Interviewer: A tyrosine stands on a helix of our target, a bacterial four helix bundle protein, offering both an aromatic face and a hydroxyl. The binder is a nanobody, numbered sequentially along its chain.

The target sequence is: MEIVRIVYHLTKNWPREEMYGLTAQIRRAAVSIPANLAEGVGRGGPGEIGRFAQIALGSLYELDTLLYLGVELKYVPQTEVMPVRDRLTTLAKRISSFIRYQEDRK

The starting nanobody is: QVQLVESGGGLVQAGDSLRLSCAASGLTSGIILMGWFRQAPGREREFVASISWRKGRTYGTDSVKGRFAISRDNAKNTMYLQMNSLKPEDTAVYYCAAWVVEGFKLAQKYWGQGTQVTVSS

What kind of evidence do we have?

Designer: Every structure and every effect on binding here comes from computation, with nothing measured. Each mutant is compared with the running best, initially the starting nanobody, which the model cannot place on the target with confidence.

Interviewer: What happens with Phe104Leu + Leu106Val, in the binder's CDR3?

Designer: That mutant is less likely to bind, by the model. Both side chains shrink but stay hydrophobic. The placement is uncertain before and after, so contacts cannot explain the loss.

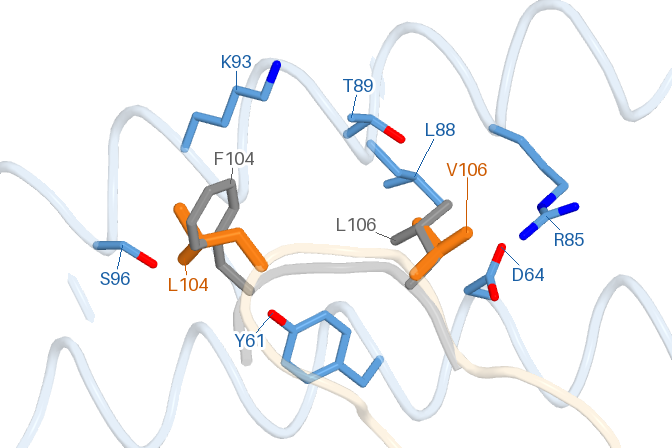
Phe104Leu + Leu106Val near target Tyr61, Leu88 and Ser96, with old side chains gray, new ones orange and target residues blue. Here and below, any dashes link polar atoms that lie close in one sampled model; some don't hold up in repeat predictions, and the text doesn't count them.

Interviewer: And Leu33Phe, in CDR1?

Designer: The model rates it less likely to bind. An aromatic ring replaces a branched side chain, but the nanobody still has no dependable position from which to read a cause.

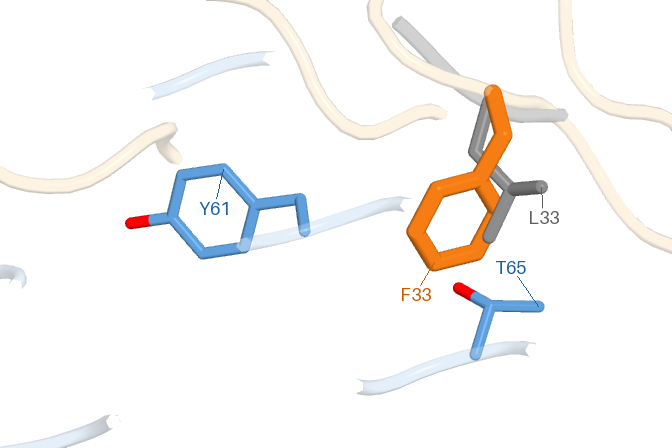
Leu33Phe near target Tyr61 and Thr65, with the old binder laid onto the new pose.

Interviewer: What about Lys55Arg, in CDR2?

Designer: It is about as likely to bind, by the model. The positive charge is preserved, and the docking remains unresolved.

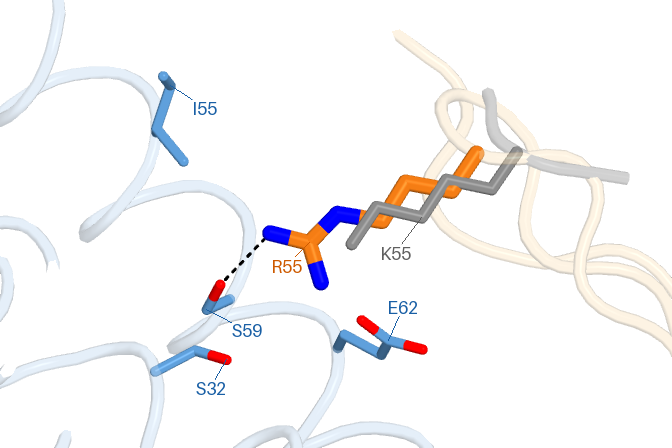
Lys55Arg with target Ser32, Ile55, Ser59 and Glu62.

Interviewer: What does Phe104Gly do?

Designer: The predicted chance of binding hardly moves. With the ring gone, the glycine just grazes target Tyr61. The starting design remains the running best.

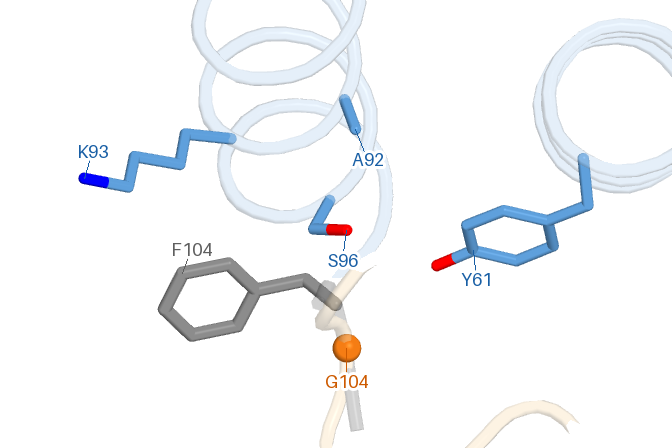
Phe104Gly with target Tyr61, Ala92, Lys93 and Ser96.

Interviewer: How does Trp99Phe + Ala107Pro, both in CDR3, fare?

Designer: This mutant is far more likely to bind, by the model, and becomes the running best. There is now a credible pose: binder Phe99 lies against target Thr65 and Tyr68, and binder Pro107 against target Tyr61 and Asp64, all along one helix face. The smaller ring may fit better, and proline may stiffen the loop, but neither edit can be credited alone.

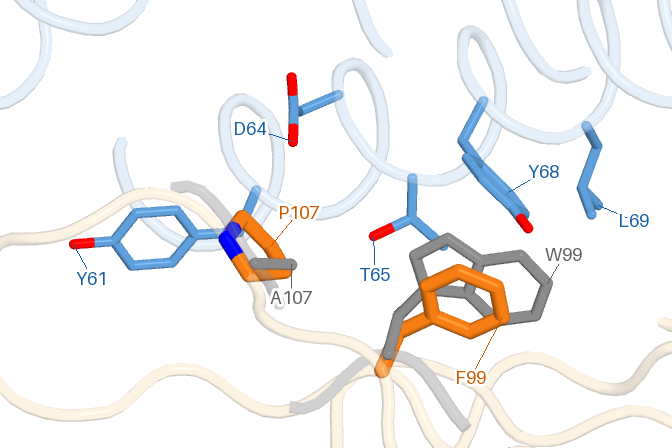
Trp99Phe + Ala107Pro with target Tyr61, Asp64, Thr65 and Tyr68.

Interviewer: What of Lys55Ser + Pro107Asp?

Designer: The model finds it far less likely to bind, and the pose becomes unreliable. Binder Lys55 has no lasting contact to lose, whereas Pro107 rests on target Tyr61 and Asp64. An aspartate there would plausibly repel Asp64 and loosen the loop, though the edits are not separated.

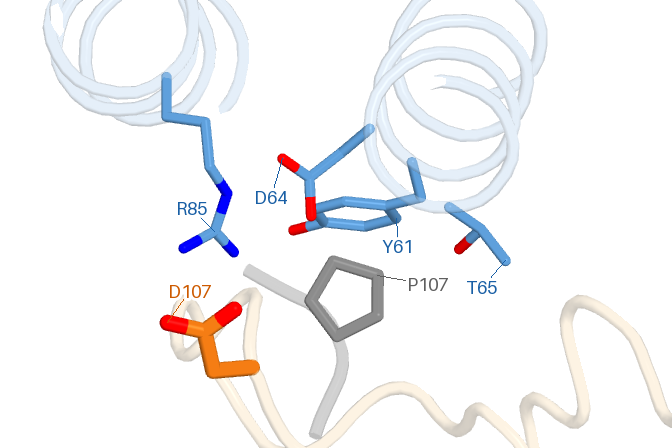
Pro107Asp near target Tyr61, Asp64, Thr65 and Arg85, with the mutant laid onto the earlier pose.

Interviewer: And the charge reversal Lys105Glu, in CDR3?

Designer: Binding is about equally likely, by the model. Either side chain only brushes target Tyr61, so the charge seems to matter little. The running best keeps its lysine.

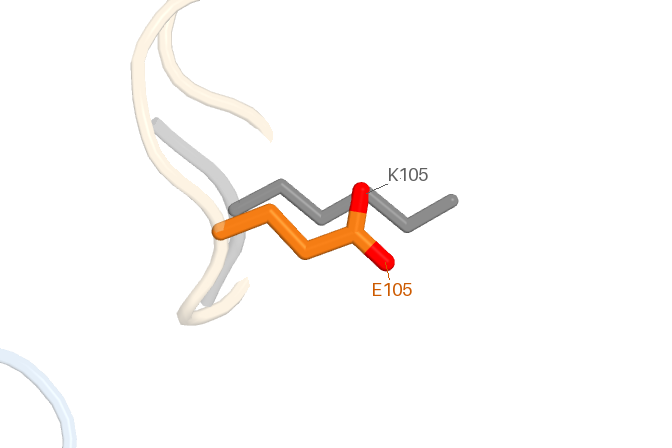
Lys105Glu, with no target residue close enough to be drawn.

Interviewer: What comes of Arg54Tyr + Leu106Tyr?

Designer: The mutant is far less likely to bind, by the model, and can no longer be placed reliably. Binder Arg54, in CDR2, has no consistent partner, but Leu106 nestles among target Asp64, Arg85 and Leu88. Tyrosine may be too bulky for that spot, although either edit could contribute.

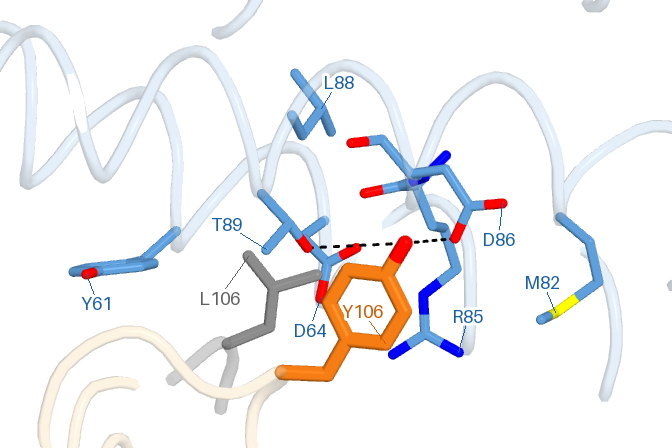
Leu106Tyr with target Asp64, Arg85, Leu88 and Thr89.

Interviewer: Phe99Tyr adds just a hydroxyl. What follows?

Designer: By the model, it is less likely to bind. The ring still meets target Thr65 and Tyr68, while the salt bridge to target Glu72 passes from binder Arg45 to binder Lys109. The hydroxyl may disturb its neighbours, but the ring's own contacts do not explain the drop.

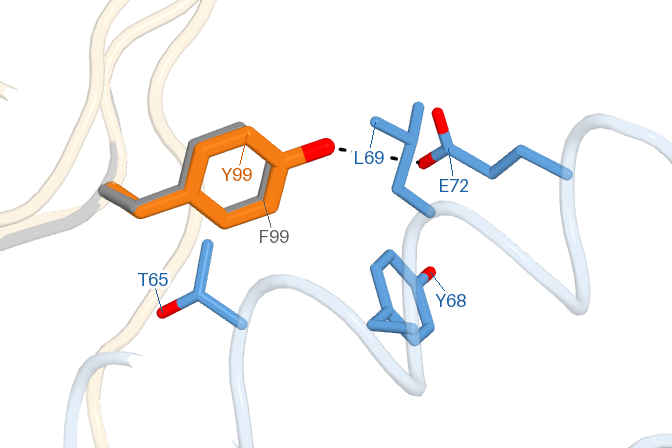
Phe99Tyr with target Thr65, Tyr68, Leu69 and Glu72.

Interviewer: How about Leu33Arg?

Designer: It is more likely to bind, by the model, and is carried forward. Leucine touches only target Thr65. Arginine keeps that contact, adds a hydrogen bond to it, reaches target Leu66 and forms a salt bridge with target Glu62. Binder Ile32 and Pro107 also settle against Thr65. A long chain with a polar tip seems to suit this mixed polar and hydrophobic patch.

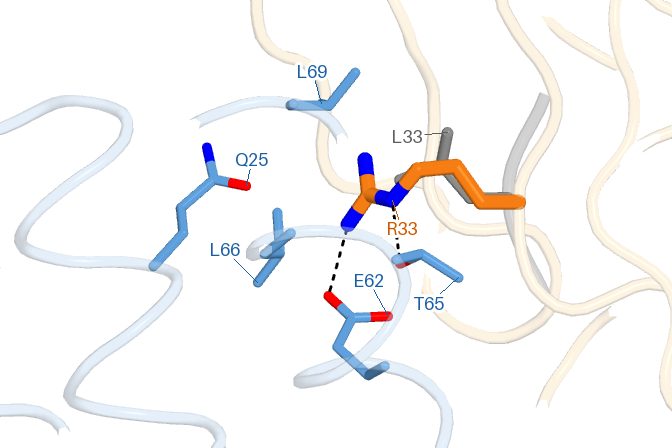
Leu33Arg with target Glu62, Thr65 and Leu66.

Interviewer: And Ile32Phe + Arg57Asp, in CDR1 and CDR2?

Designer: The model makes this one far less likely to bind. Binder Phe32 meets target Tyr61 and Thr65, as isoleucine does. Binder Arg57 lies against target Gln25 and Arg28 despite the like charge, and aspartate loses those contacts instead of pairing with Arg28. Binder Arg33 also loses its hold on target Thr65 and Leu66. Crowding by the ring, the shorter aspartate or both could be responsible.

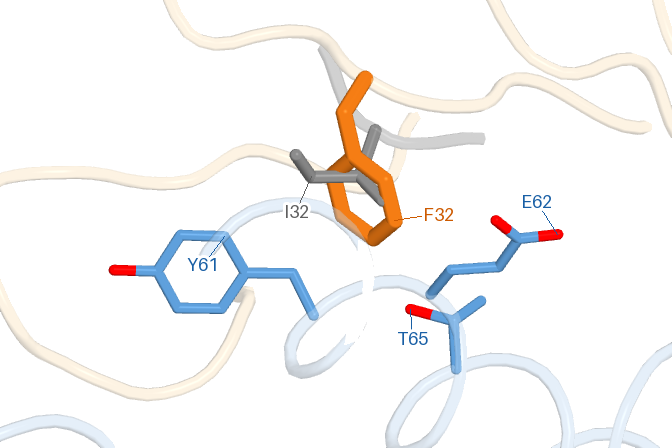
Ile32Phe with target Tyr61, Glu62 and Thr65.

Interviewer: What does Arg33Gln give?

Designer: A mutant far less likely to bind, by the model. Glutamine still touches and hydrogen bonds to target Thr65, but loses both the Glu62 salt bridge and the Leu66 contact. The hydrogen bond alone apparently cannot stand in for arginine's reach and charge.

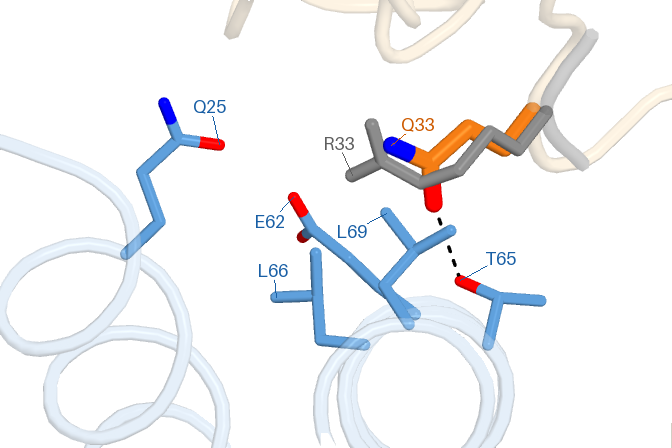
Arg33Gln with target Glu62, Thr65 and Leu66.

Interviewer: What about Ser52Thr, in CDR2?

Designer: The modelled likelihood of binding is essentially unchanged. Threonine, like serine, only skims target Glu62. Some contacts slip elsewhere, including binder Thr58's backbone hydrogen bond to target Gln25 and binder Tyr59's contact with target Gly21, at no evident cost. Serine stays.

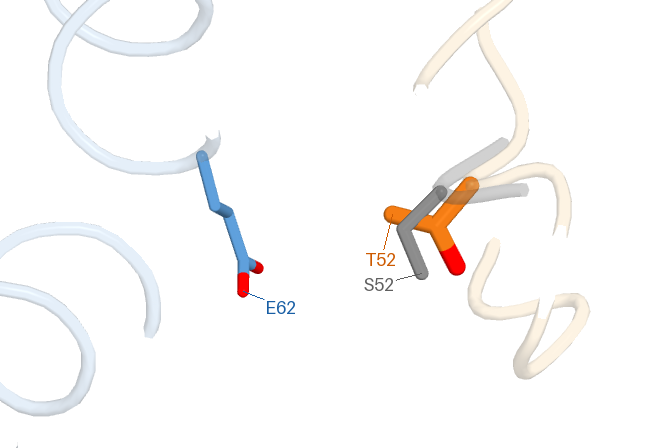
Ser52Thr with target Glu62.

Interviewer: And Thr58Asp, in the same loop?

Designer: It is neither more nor less likely to bind, by the model, and is not kept. The hydrogen bond to target Gln25 comes from the binder's backbone, which presumably explains why it survives the edit.

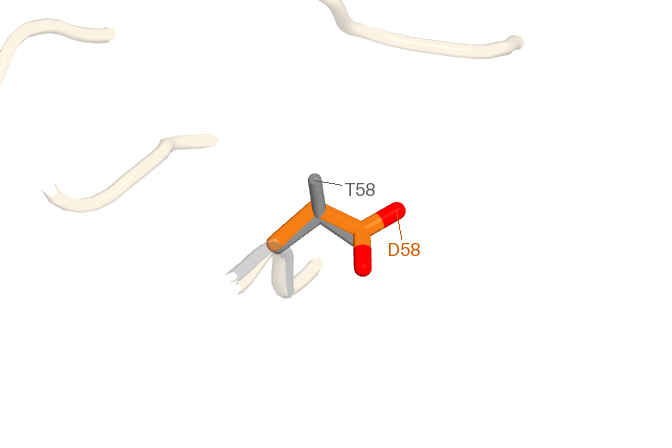
Thr58Asp, with no target residue close enough to be drawn.

Interviewer: How does Ser52Leu turn out?

Designer: The model judges it more likely to bind, so it becomes the running best. Leucine presses against target Glu62, which serine and threonine scarcely reach, probably using the glutamate's carbon stem as a packing surface. Binder Arg33 loses its salt bridge to Glu62, so the added packing seems to outweigh that charge pair.

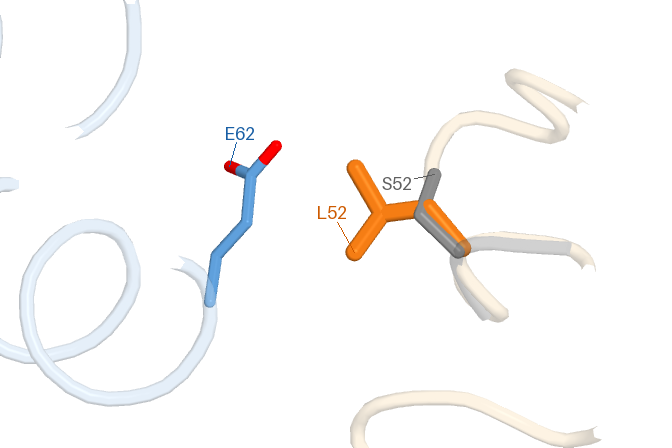
Ser52Leu with target Glu62.

Interviewer: What happens with Leu106Phe?

Designer: It is far less likely to bind, by the model. The ring keeps leucine's contacts with target Asp64, Arg85, Leu88 and Thr89, and adds Leu60. But binder Pro107 comes away from target Asp64 and Thr65, and binder Arg45 loses its hydrogen bond to target Tyr68. The extra bulk seems to pry its neighbours off the helix, which would also fit the mutant carrying tyrosine here.

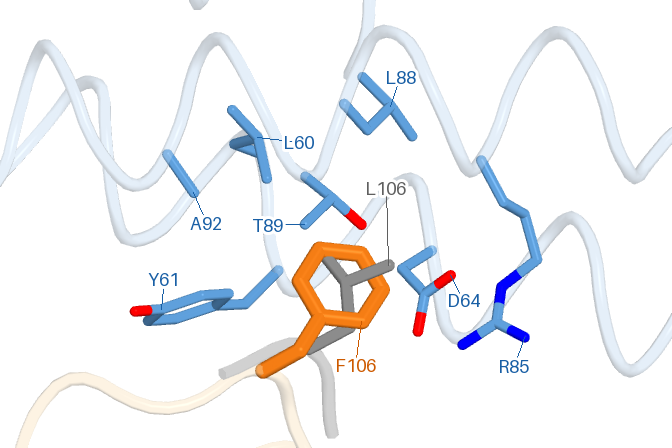
Leu106Phe with target Leu60, Asp64, Arg85, Leu88 and Thr89.

Interviewer: And Lys105Glu on the present running best?

Designer: Again it is about as likely to bind, by the model. Both residues make only glancing contact with target Tyr61, and lysine stays.

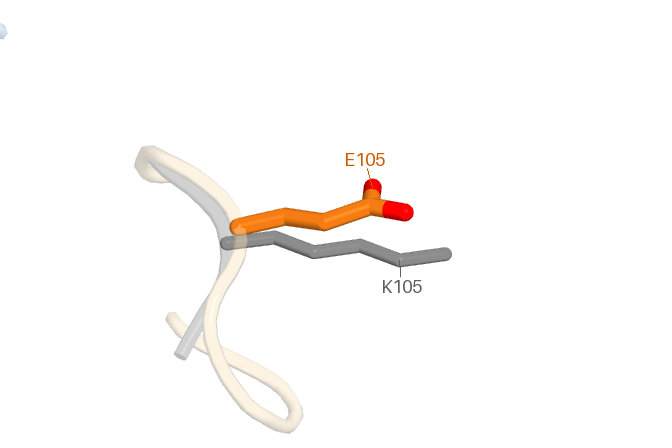
Lys105Glu in this later design, with no target residue near enough to be drawn.

Interviewer: What about Ser50Phe, in CDR2?

Designer: By the model, the mutant is far less likely to bind. Serine lightly touches target Leu69, and with phenylalanine the model loses confidence in the whole pose. Although that neighbour is hydrophobic, there is probably no room for a ring.

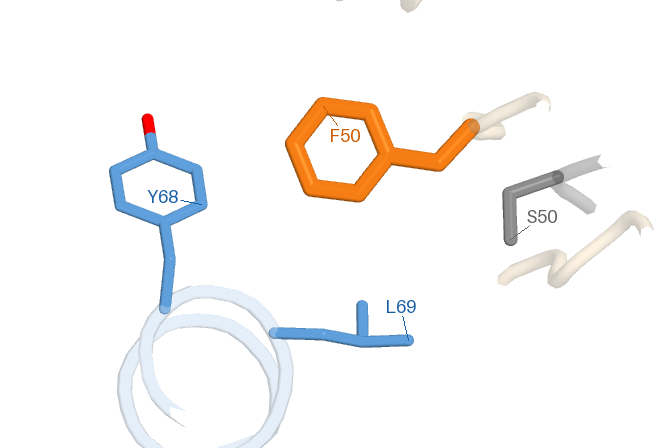
Ser50Phe with target Tyr68 and Leu69.

Interviewer: And Arg33Asn?

Designer: That is less likely to bind, by the model, so arginine stays. Asparagine keeps the contact and hydrogen bond with target Thr65 but falls short of Leu66. Binder Leu52 picks up Leu66, while binder Ile32 gains target Glu62 and binder Arg57 gains target Arg28. However, binder Phe37 and Arg45 lose target Tyr68. With the Glu62 salt bridge already absent, this suggests arginine's length matters in itself.

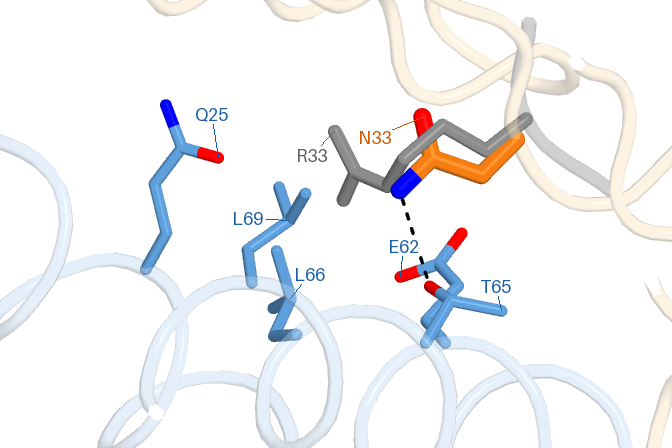
Arg33Asn with target Glu62, Thr65 and Leu66.

Interviewer: Which design is best overall?

Designer: The one carrying Leu33Arg + Ser52Leu + Trp99Phe + Ala107Pro. By the model, it is far more likely to bind than the start, and its interface is predicted with confidence.

Its sequence is: QVQLVESGGGLVQAGDSLRLSCAASGLTSGIIRMGWFRQAPGREREFVASILWRKGRTYGTDSVKGRFAISRDNAKNTMYLQMNSLKPEDTAVYYCAAFVVEGFKLPQKYWGQGTQVTVSS

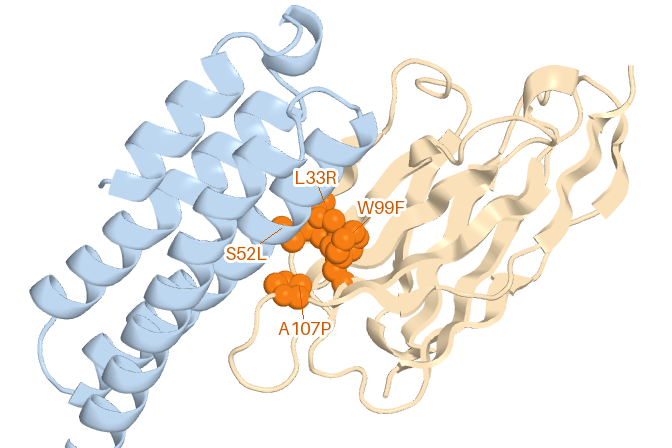
The final complex, with the target pale blue, the binder pale orange and side chains that differ from the start as orange spheres.

Interviewer: So what does this target want from a binder?

Designer: The predictions favor close coverage of the helix face bearing target Tyr61, Asp64, Thr65 and Tyr68. On the binder, that means phenylalanine at 99 and proline at 107, which arrive as a pair, with Ile32 and Val101 against Tyr61. Binder position 33 favors arginine, long enough to reach target Leu66 while hydrogen bonding to Thr65. Position 52 favors leucine against target Glu62, and 106 favors leucine beside target Arg85, Leu88 and Thr89.

Other modelled contacts go untested by edits. In the binder's framework, Phe37 and Arg45 engage target Tyr68 and Glu72, Glu44 pairs with target Lys74, and Phe47 covers target Leu69 and Leu73. In CDR2, Tyr59 hydrogen bonds to target Glu18 and lies against Leu22 and Leu73.

The binder appears to tolerate the edits tried at 55, 58 and 105 when each is made alone. The predictions argue against rings at 50 and 106, a hydroxyl on the ring at 99, shorter side chains at 33 and, less certainly, aspartate at 107. They favor added bulk only where it fills a gap without displacing neighbouring contacts.